# Nanobody design against ZapA

The target was cell division protein ZapA from a Gemmatimonadota bacterium.

Target sequence: MSESSGGSRKAIQVRIAGETYTLRTDADEEYARRCAALVDERMREIGGETGLDAKKTAILAALALSDELFRQEARTRARATVLAGRIENALTE

Starting nanobody, numbered sequentially along the chain: QVQLVESGGGLVQAGDSLRLACAASGITSSISTMGWFRQAPGKEREYIARILWDPSIAYYADSVKGRYTISRDNAKNTAYLQMNSLKPEDTANYYCAAYVRRSSPGDYRSERYWGQGTQVTVSS

Backbone model:
């Protein structure tokens, strides 16, 4: 696999909620498509059966993803706290 | 197997209140969004309300805004629909819907499930 240059932007087409968007990015194509797929899935969950306005659906999808991010951050912080305690206990043996 | 069971429907008079519940069972992962839809005879199924996993984030169809409140208890995998100031045009079969995350670690996709419905009839 060739490695991409970090300095050039390219046009990547993605489909989100039935619409095609052109992303101009220096990110890896697979990563950009994965981000788009996640957004698409959340928009389907939120608005797919409702006929809900696409703008409102996108905002709610962003809120859902923000909640997931903050929940994941909290889980990571809790794991780090437990690990730190185990390391301290091991050091006092 | 995932099952959604609605309850709380019935016959009421205009102006009354009613509370529906949707209990999910067979959950081996987590429930993402939950929502309520309704279908009156001869009409298409209509979106009513949906709530994200964060119970503070809920949204409503314009037809019921201000009169209905959706809530959820994540510990019980149950969603509720409080319906106030009921009108005859609210008469419908009310369906619960839920998206349930796939069990594979890191899989962000979900599967949609529907309940069998509970009838609400509002008389004049």
């Amino acid at each position: 696999m060739s490695e991409s240059s970090g300095g050039s932007r390219k046009a990547i087409q993605v489909r989100i909620a039935g619409e095609t968007y052109t992303l101009r990015t220096d990110a890896d194509e697979e990563y950009a498509r994965r981000c788009a797929a996640l957004v698409d899935e959340r928009m389907r969950e939120i608005g797919g059966e409702t006929g809900l306005d696409a703008k409102k659906t996108a905002i709610l999808a962003a809120l859902a993803l923000s909640d997931e991010l903050f929940r994941q951050e909290a889980r990571t912080r809790a794991r780090a706290t437990v690990l730190a305690g185990r390391i301290e206990n091991a050091l006092t043996e | 197997q995932v099952q959604l069971v609605e309850s709380g429907g019935g016959l009421v008079q205009a102006g009354d209140s009613l509370r529906l519940a949707c209990a999910a069972s067979g959950i081996t992962s987590s429930i993402s969004t939950m929502g309520w839809f309704r279908q009156a005879p001869g009409k298409e199924r209509e979106y009513i309300a949906r709530i994200l996993w964060d119970p503070s984030i809920a949204y409503y169809a314009d037809s019921v805004k201000g009169r209905y409140t959706i809530s959820r208890d994540n510990a019980k995998n149950t969603a509720y629909l409080q319906m106030n100031s009921l009108k005859p045009e609210d008469t419908a079969n009310y369906y619960c819907a839920a998206y349930v995350r796939r069990s594979s670690p890191g899989d962000y996709r979900s599967e949609r499930y529907w309940g069998q419905g509970t009838q609400v009839t509002v008389s004049s």

Every structure and binding outcome here was computed, and none was measured.

## Trial 1

The starting nanobody served as the first template. Its arginine 112, which formed a salt bridge from CDR3 to target Glu49, was changed to leucine. Think of this change as a large downgrade to predicted binding. The variant had no reliable placement on the target, which suggested that this template depended on the charge pair.

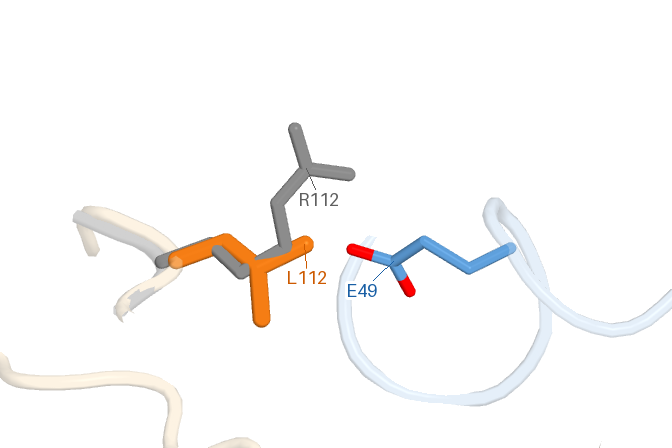
Arginine 112 to leucine is overlaid on the template's pose near target Glu49, with the old side chain gray, the new one orange and the target blue. Dashes in these pictures mark polar contacts in a single prediction; a bond that most other predictions lack is treated as absent in the text.

## Trial 2

Binder serine 56 and arginine 102 were each changed to proline, and arginine 112 to leucine. Only Arg112 had held a steady partner, target Glu49. Predicted binding, given these changes, dropped sharply. No dependable complex emerged. The lost salt bridge may have been enough to explain this, and the prolines did not compensate here.

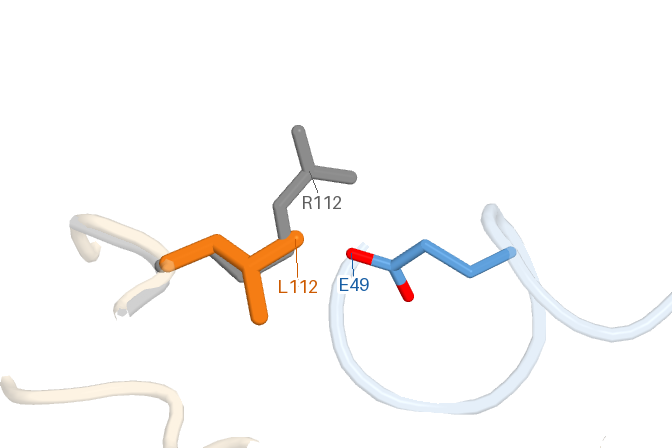
Arginine 112 to leucine is overlaid on the template's pose beside target Glu49.

## Trial 3

Binder threonine 33 was changed to serine, leucine 52 to asparagine, and tyrosine 99 to phenylalanine. On the target, Thr33 had grazed Glu45, Leu52 had rested against Ala64, and Tyr99 had lain against Glu45 and Glu49, hydrogen bonding to the latter. In this mutant, modelled binding was roughly preserved, and the template was kept.

The binder sat differently, with Ser33 against target Glu41, Asn52 brushing Ala37 and Glu41, and Phe99 against Glu45. New contacts may have offset the lost ones, but the altered pose prevented judging any change alone.

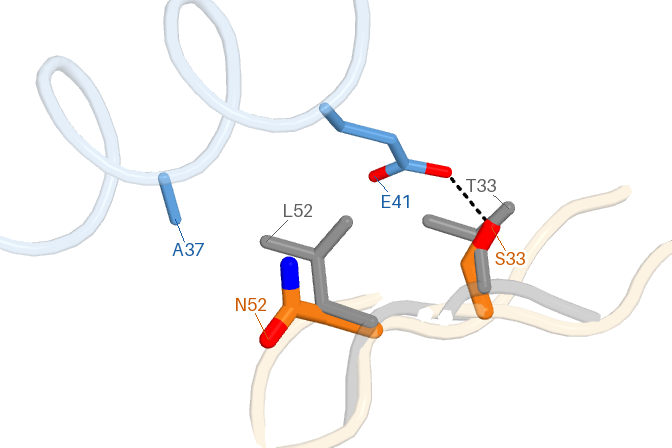
Leucine 52 to asparagine and threonine 33 to serine appear near target Ala37 and Glu41, with the old binder overlaid on the new pose.

## Trial 4

Binder serine 29 was changed to glycine, serine 30 to threonine, and arginine 112 to leucine. The two CDR1 serines had made no lasting contact, while Arg112 had paired with target Glu49. One would expect this variant to bind more weakly than the template. Its position was uncertain, and the missing charge pair was again a plausible cause.

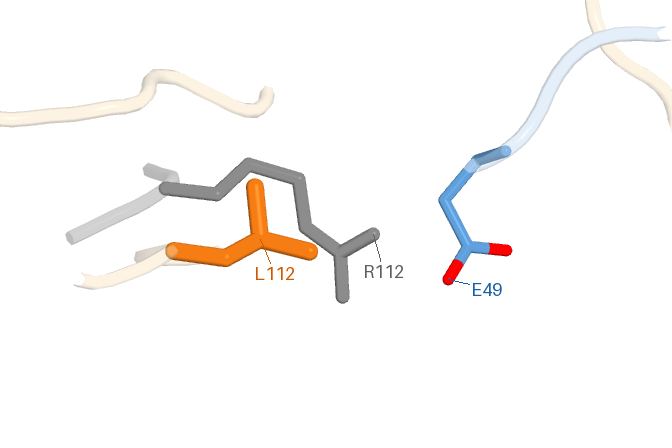
Arginine 112 to leucine is shown with target Glu49.

## Trial 5

Binder tyrosine 99, in CDR3, was changed to arginine. It had lain against target Glu45 and Glu49 and hydrogen bonded to Glu49. The change amounted to a downgrade in computed binding. No trustworthy pose was found. Although arginine could complement the glutamates in charge, the site probably suited the flat ring and hydroxyl of tyrosine better.

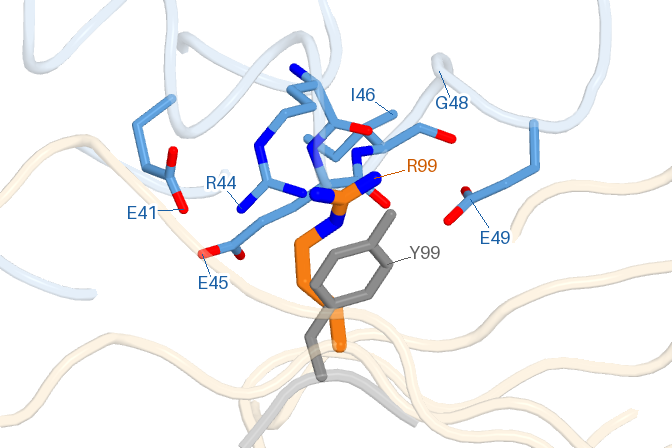
Tyrosine 99 to arginine is overlaid on the template's pose near target Arg44, Glu45 and Glu49.

## Trial 6

Binder leucine 52 was changed to phenylalanine, aspartate 54 to glutamate, and serine 110 to valine. Leu52 had touched target Ala64, Asp54 had sat near the similarly charged Asp67, and Ser110 had hydrogen bonded to Glu41. With these changes, predicted binding fell steeply. The binder could not be placed reliably. Added bulk in CDR2 or loss of the serine hydroxyl could have been responsible.

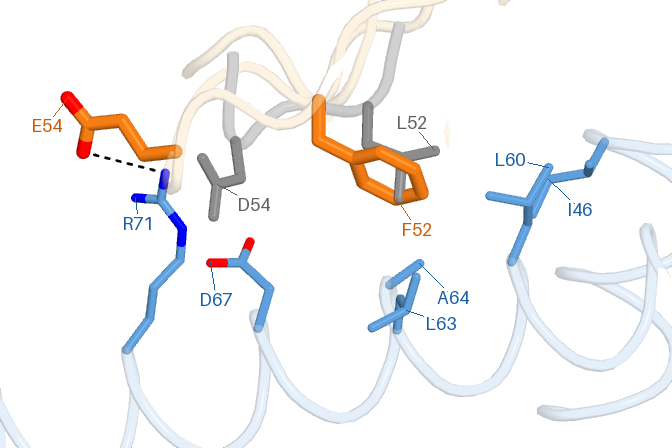
Leucine 52 to phenylalanine and aspartate 54 to glutamate are shown near target Ile46, Ala64, Asp67 and Arg71.

## Trial 7

Binder isoleucine 57, a CDR2 residue resting on target Leu63, was changed to valine. The mutant's predicted binding was diminished. Its contacts could not be established, but valine is one carbon smaller and may have reached the hydrophobic surface of Leu63 less well.

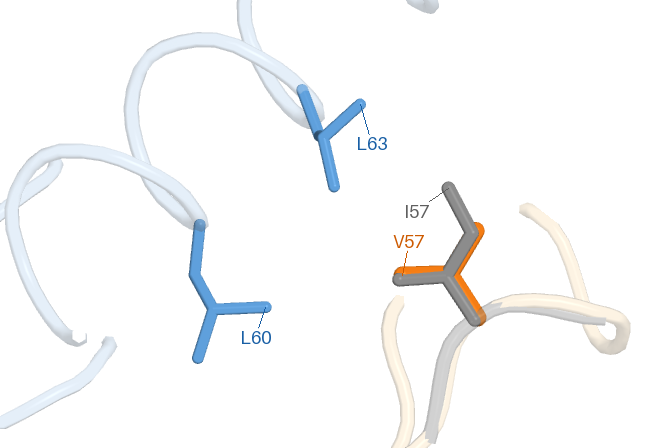
Isoleucine 57 to valine is overlaid on the template's pose near target Leu60 and Leu63.

## Trial 8

Binder serine 32 was changed to aspartate, leucine 52 to glycine, and arginine 109 to methionine. Ser32 had hydrogen bonded to target Glu45, while Leu52 and Arg109 had touched target Ala64 and Glu41, respectively. This variant was expected to hold the target more weakly than the template did. It found no convincing pose. An acid beside Glu45, a gap at Ala64 or a lost positive charge near Glu41 could each have contributed.

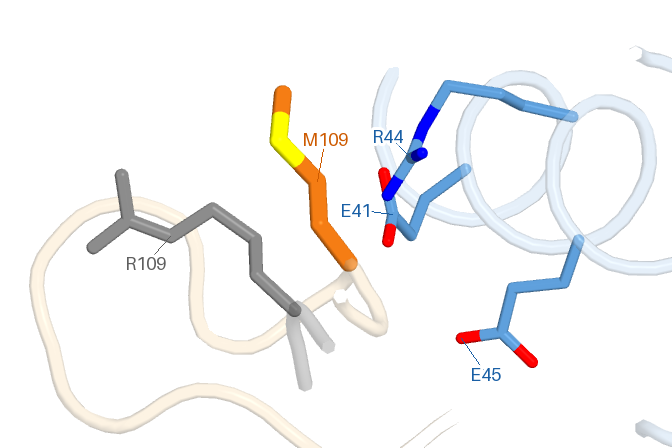
Arginine 109 to methionine is overlaid on the template's pose near target Glu41, Arg44 and Glu45.

## Trial 9

Binder arginine 112, the salt bridge partner of target Glu49, was changed to tyrosine. Think of this as a major downgrade to modelled binding. The complex was again poorly defined. Tyrosine, like leucine, carries no charge, which supported the inference that the starting design relied on this salt bridge.

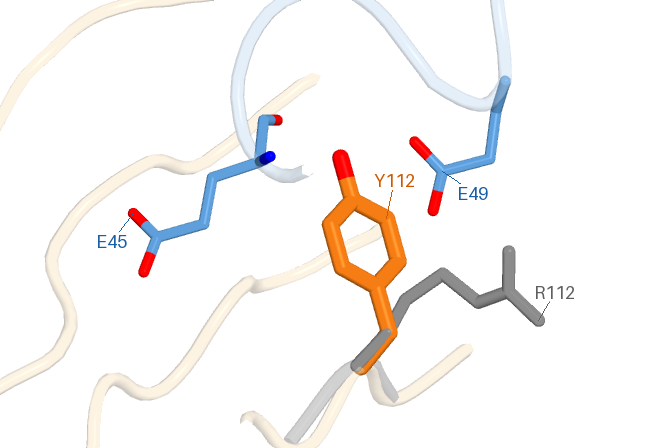
Arginine 112 to tyrosine is overlaid on the template's pose near target Glu45 and Glu49.

## Trial 10

Binder tryptophan 53, in CDR2, was changed to arginine. Its ring had leaned on target Arg71. Predicted binding, given this change, rose, and the variant became the template.

Arg53 still lay against target Arg71, but it now brought a positive charge close to both Arg71 and Arg75. Binder Leu52 also lost its contact with target Ala64. These contacts did not explain the gain.

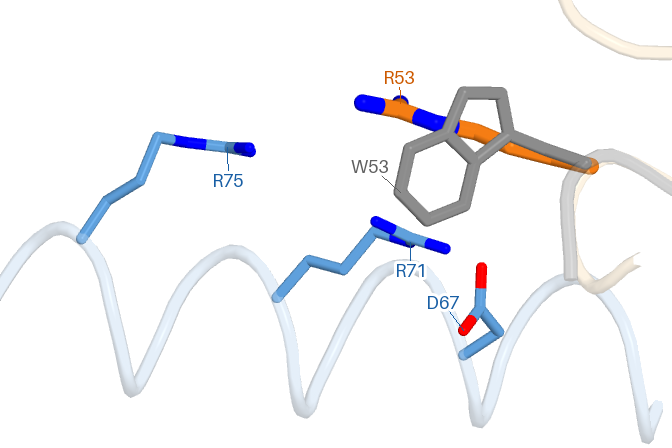
Tryptophan 53 to arginine is shown with target Asp67, Arg71 and Arg75.

## Trial 11

On the template carrying Arg53, proline 55 was changed to isoleucine. This CDR2 proline had made no consistent contact with the target. In the mutant, computed binding was greatly diminished. No reliable pose remained, and no lost contact of the proline could account for that. Its rigid backbone may have helped shape the loop in this particular sequence.

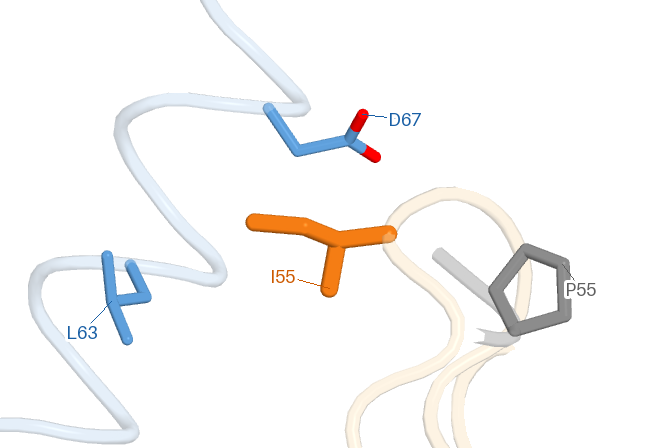
Proline 55 to isoleucine is overlaid on the template's pose near target Leu63 and Asp67.

## Trial 12

Binder proline 55 was changed to isoleucine, arginine 102 to proline, and arginine 112 to leucine. The first two had lacked steady partners, and Arg112 had formed the salt bridge to target Glu49. One would expect this variant to bind more tightly than the template. All three changes were carried forward alongside Arg53.

Ile55 now rested on target Asp67 and Leu112 on Glu49, while Pro102 made no steady contact. In CDR1, Ser32 settled against target Glu45, and Thr33 gained a hydrogen bond to that residue's backbone and a contact with Ile46. Binder Arg53 left target Arg71, ending that pairing of like charges, and binder Tyr108 left Leu38.

Ile55 and Leu112 had each lowered predicted binding when introduced alone, so their effects apparently depended on the surrounding sequence. A closer fit of CDR1 may have made the salt bridge dispensable, but no single change could be credited.

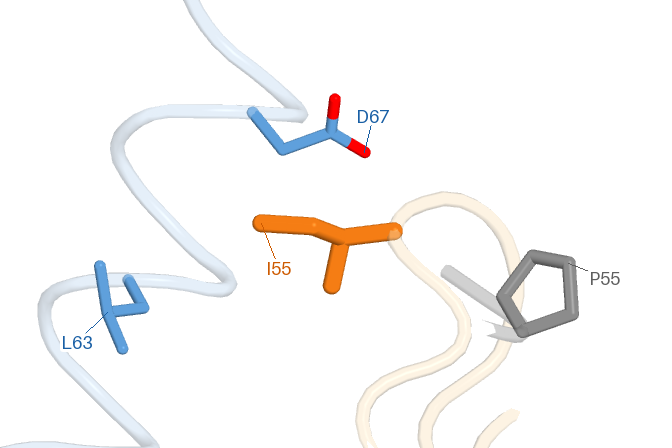
Proline 55 to isoleucine appears near target Leu63 and Asp67, with the old binder overlaid on the new pose.

## Trial 13

Binder isoleucine 55, tyrosine 108 and serine 110 were all changed to histidine. Ile55 had touched target Asp67, and Tyr108 had hydrogen bonded to Arg34. Ser110 had bonded to target Glu41 and Arg44 through its backbone, and to Glu41 and Glu45 through its side chain. The set amounted to a severe downgrade in predicted binding.

The variant had no dependable placement. A histidine ring may have been too large for the polar network around Ser110, although the other changes could also have mattered.

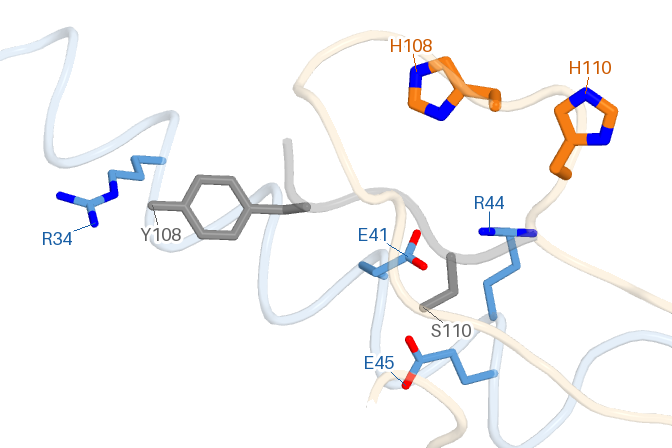
Tyrosine 108 to histidine and serine 110 to histidine are overlaid on the template's pose near target Arg34, Glu41, Arg44 and Glu45.

## Trial 14

Binder serine 30 was changed to aspartate, aspartate 54 to glutamine, and leucine 112 back to arginine. Ser30 had lacked a steady partner, and Leu112 had touched target Glu49. Asp54, though near the negative charge of target Asp67, had lain against Arg71 with a salt bridge and a backbone hydrogen bond. Modelled binding, given these changes, dropped far below the template's.

The pose shifted. Asp30 stayed unengaged, and Gln54 kept only the backbone bond. Arg112 regained its salt bridge to target Glu49 but approached the positive Arg44. Binder Ser32 and Thr33 no longer nestled against target Glu45, and the Thr33 hydrogen bond moved from its backbone to its side chain. Framework Tyr47 picked up that backbone and touched target Gly47. The lost Arg71 salt bridge and looser CDR1 fit may have outweighed these gains.

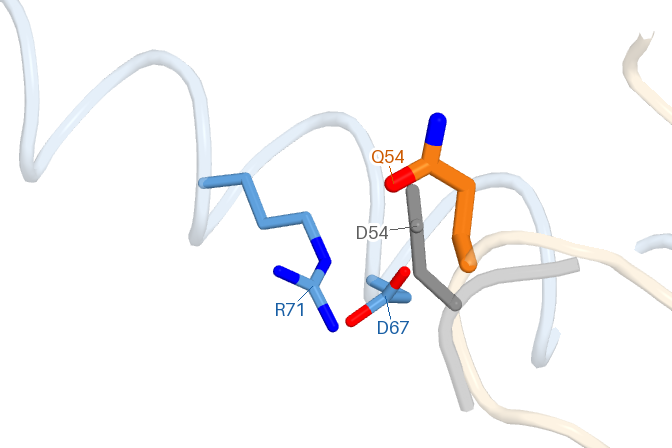
Aspartate 54 to glutamine is shown with target Asp67 and Arg71.

## Trial 15

Binder threonine 33 was changed to isoleucine, serine 110 to methionine, and leucine 112 to asparagine. Thr33 had touched target Glu45 and Ile46 and bonded to the Glu45 backbone. Ser110 had bonded to target Glu41, Arg44 and Glu45, and Leu112 had rested on Glu49. The mutant's predicted binding was much diminished. No clear pose emerged. Replacing two small hydroxyl residues with larger nonpolar ones probably cost hydrogen bonds, though the role of Asn112 could not be separated.

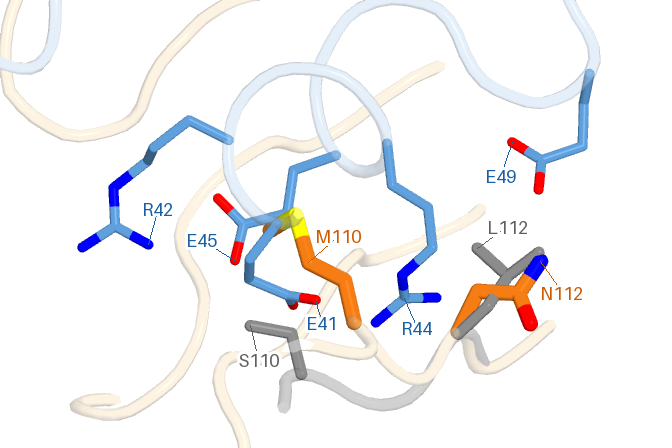
Serine 110 to methionine and leucine 112 to asparagine are overlaid on the template's pose near target Glu41, Arg44, Glu45 and Glu49.

## Trial 16

Binder tyrosine 59 was changed to valine, arginine 101 to lysine, and tyrosine 108 to histidine. Tyr59 had covered the target's Ile46, Leu52 and Leu60 and hydrogen bonded to the Ile46 backbone. Arg101 had formed salt bridges with target Glu45 and Glu68 while near Arg42, and Tyr108 had bonded to Arg34. One would expect weaker binding from this variant than from the template.

Val59 still touched both target leucines but lost Ile46, as did binder Thr33. Lys101 remained near the like charge of target Arg42 without either salt bridge, and His108 merely grazed Glu41. Each shorter side chain seemed to fall short of a former partner.

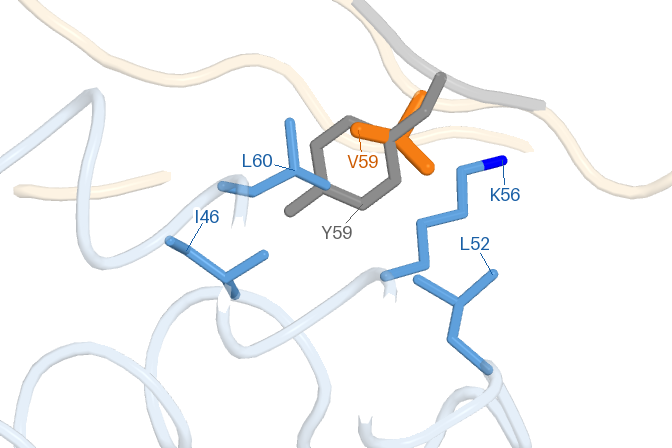
Tyrosine 59 to valine is shown with target Ile46, Leu52, Lys56 and Leu60.

## What the predictions favored

The best design came from trial 12. It carried tryptophan 53 to arginine, proline 55 to isoleucine, arginine 102 to proline and arginine 112 to leucine. Its predicted binding was far better than the starting design's, with moderate confidence in the modelled interface.

Final sequence: QVQLVESGGGLVQAGDSLRLACAASGITSSISTMGWFRQAPGKEREYIARILRDISIAYYADSVKGRYTISRDNAKNTAYLQMNSLKPEDTANYYCAAYVRPSSPGDYRSELYWGQGTQVTVSS

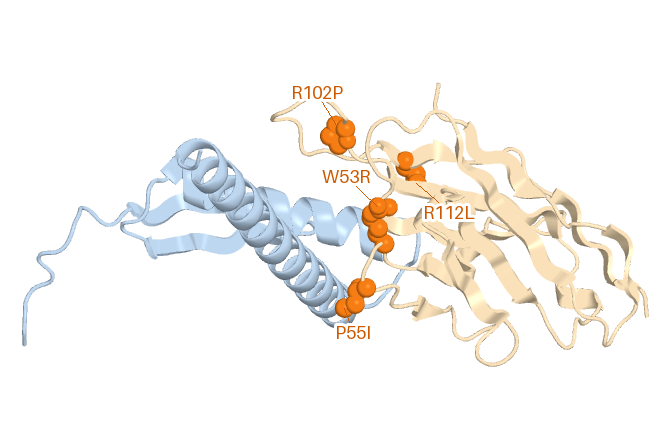
The final complex is shown with the target pale blue, the binder pale orange and the side chains that differ from the start as orange spheres.

The predictions favored a binder that met the target's acidic stretch of Glu41, Glu45 and Glu49 with hydrogen bond donors and well-placed positive charges. Small hydroxyl residues served at binder positions 32, 33 and 110, tyrosine at 99, and arginines at 50, 101 and 109. The target's hydrophobic patch of Ile46, Leu52, Leu60 and Leu63 suited the binder's Leu52, Ile57 and Tyr59, while target Arg71 suited an aspartate at binder position 54. Among these preferences, only Ile57 and Tyr99 were tested by single changes.

The predictions argued against shortening Ile57 or replacing Tyr99 with arginine and, less directly, against enlarging Ser110, neutralizing Asp54 or trimming Tyr59 and Arg101. Arginine was favored over tryptophan at binder position 53, for no evident structural reason. Ile55 and Leu112 were favored only together, in a design that also carried Arg53 and Pro102, so the predictions supported keeping those four residues as a set.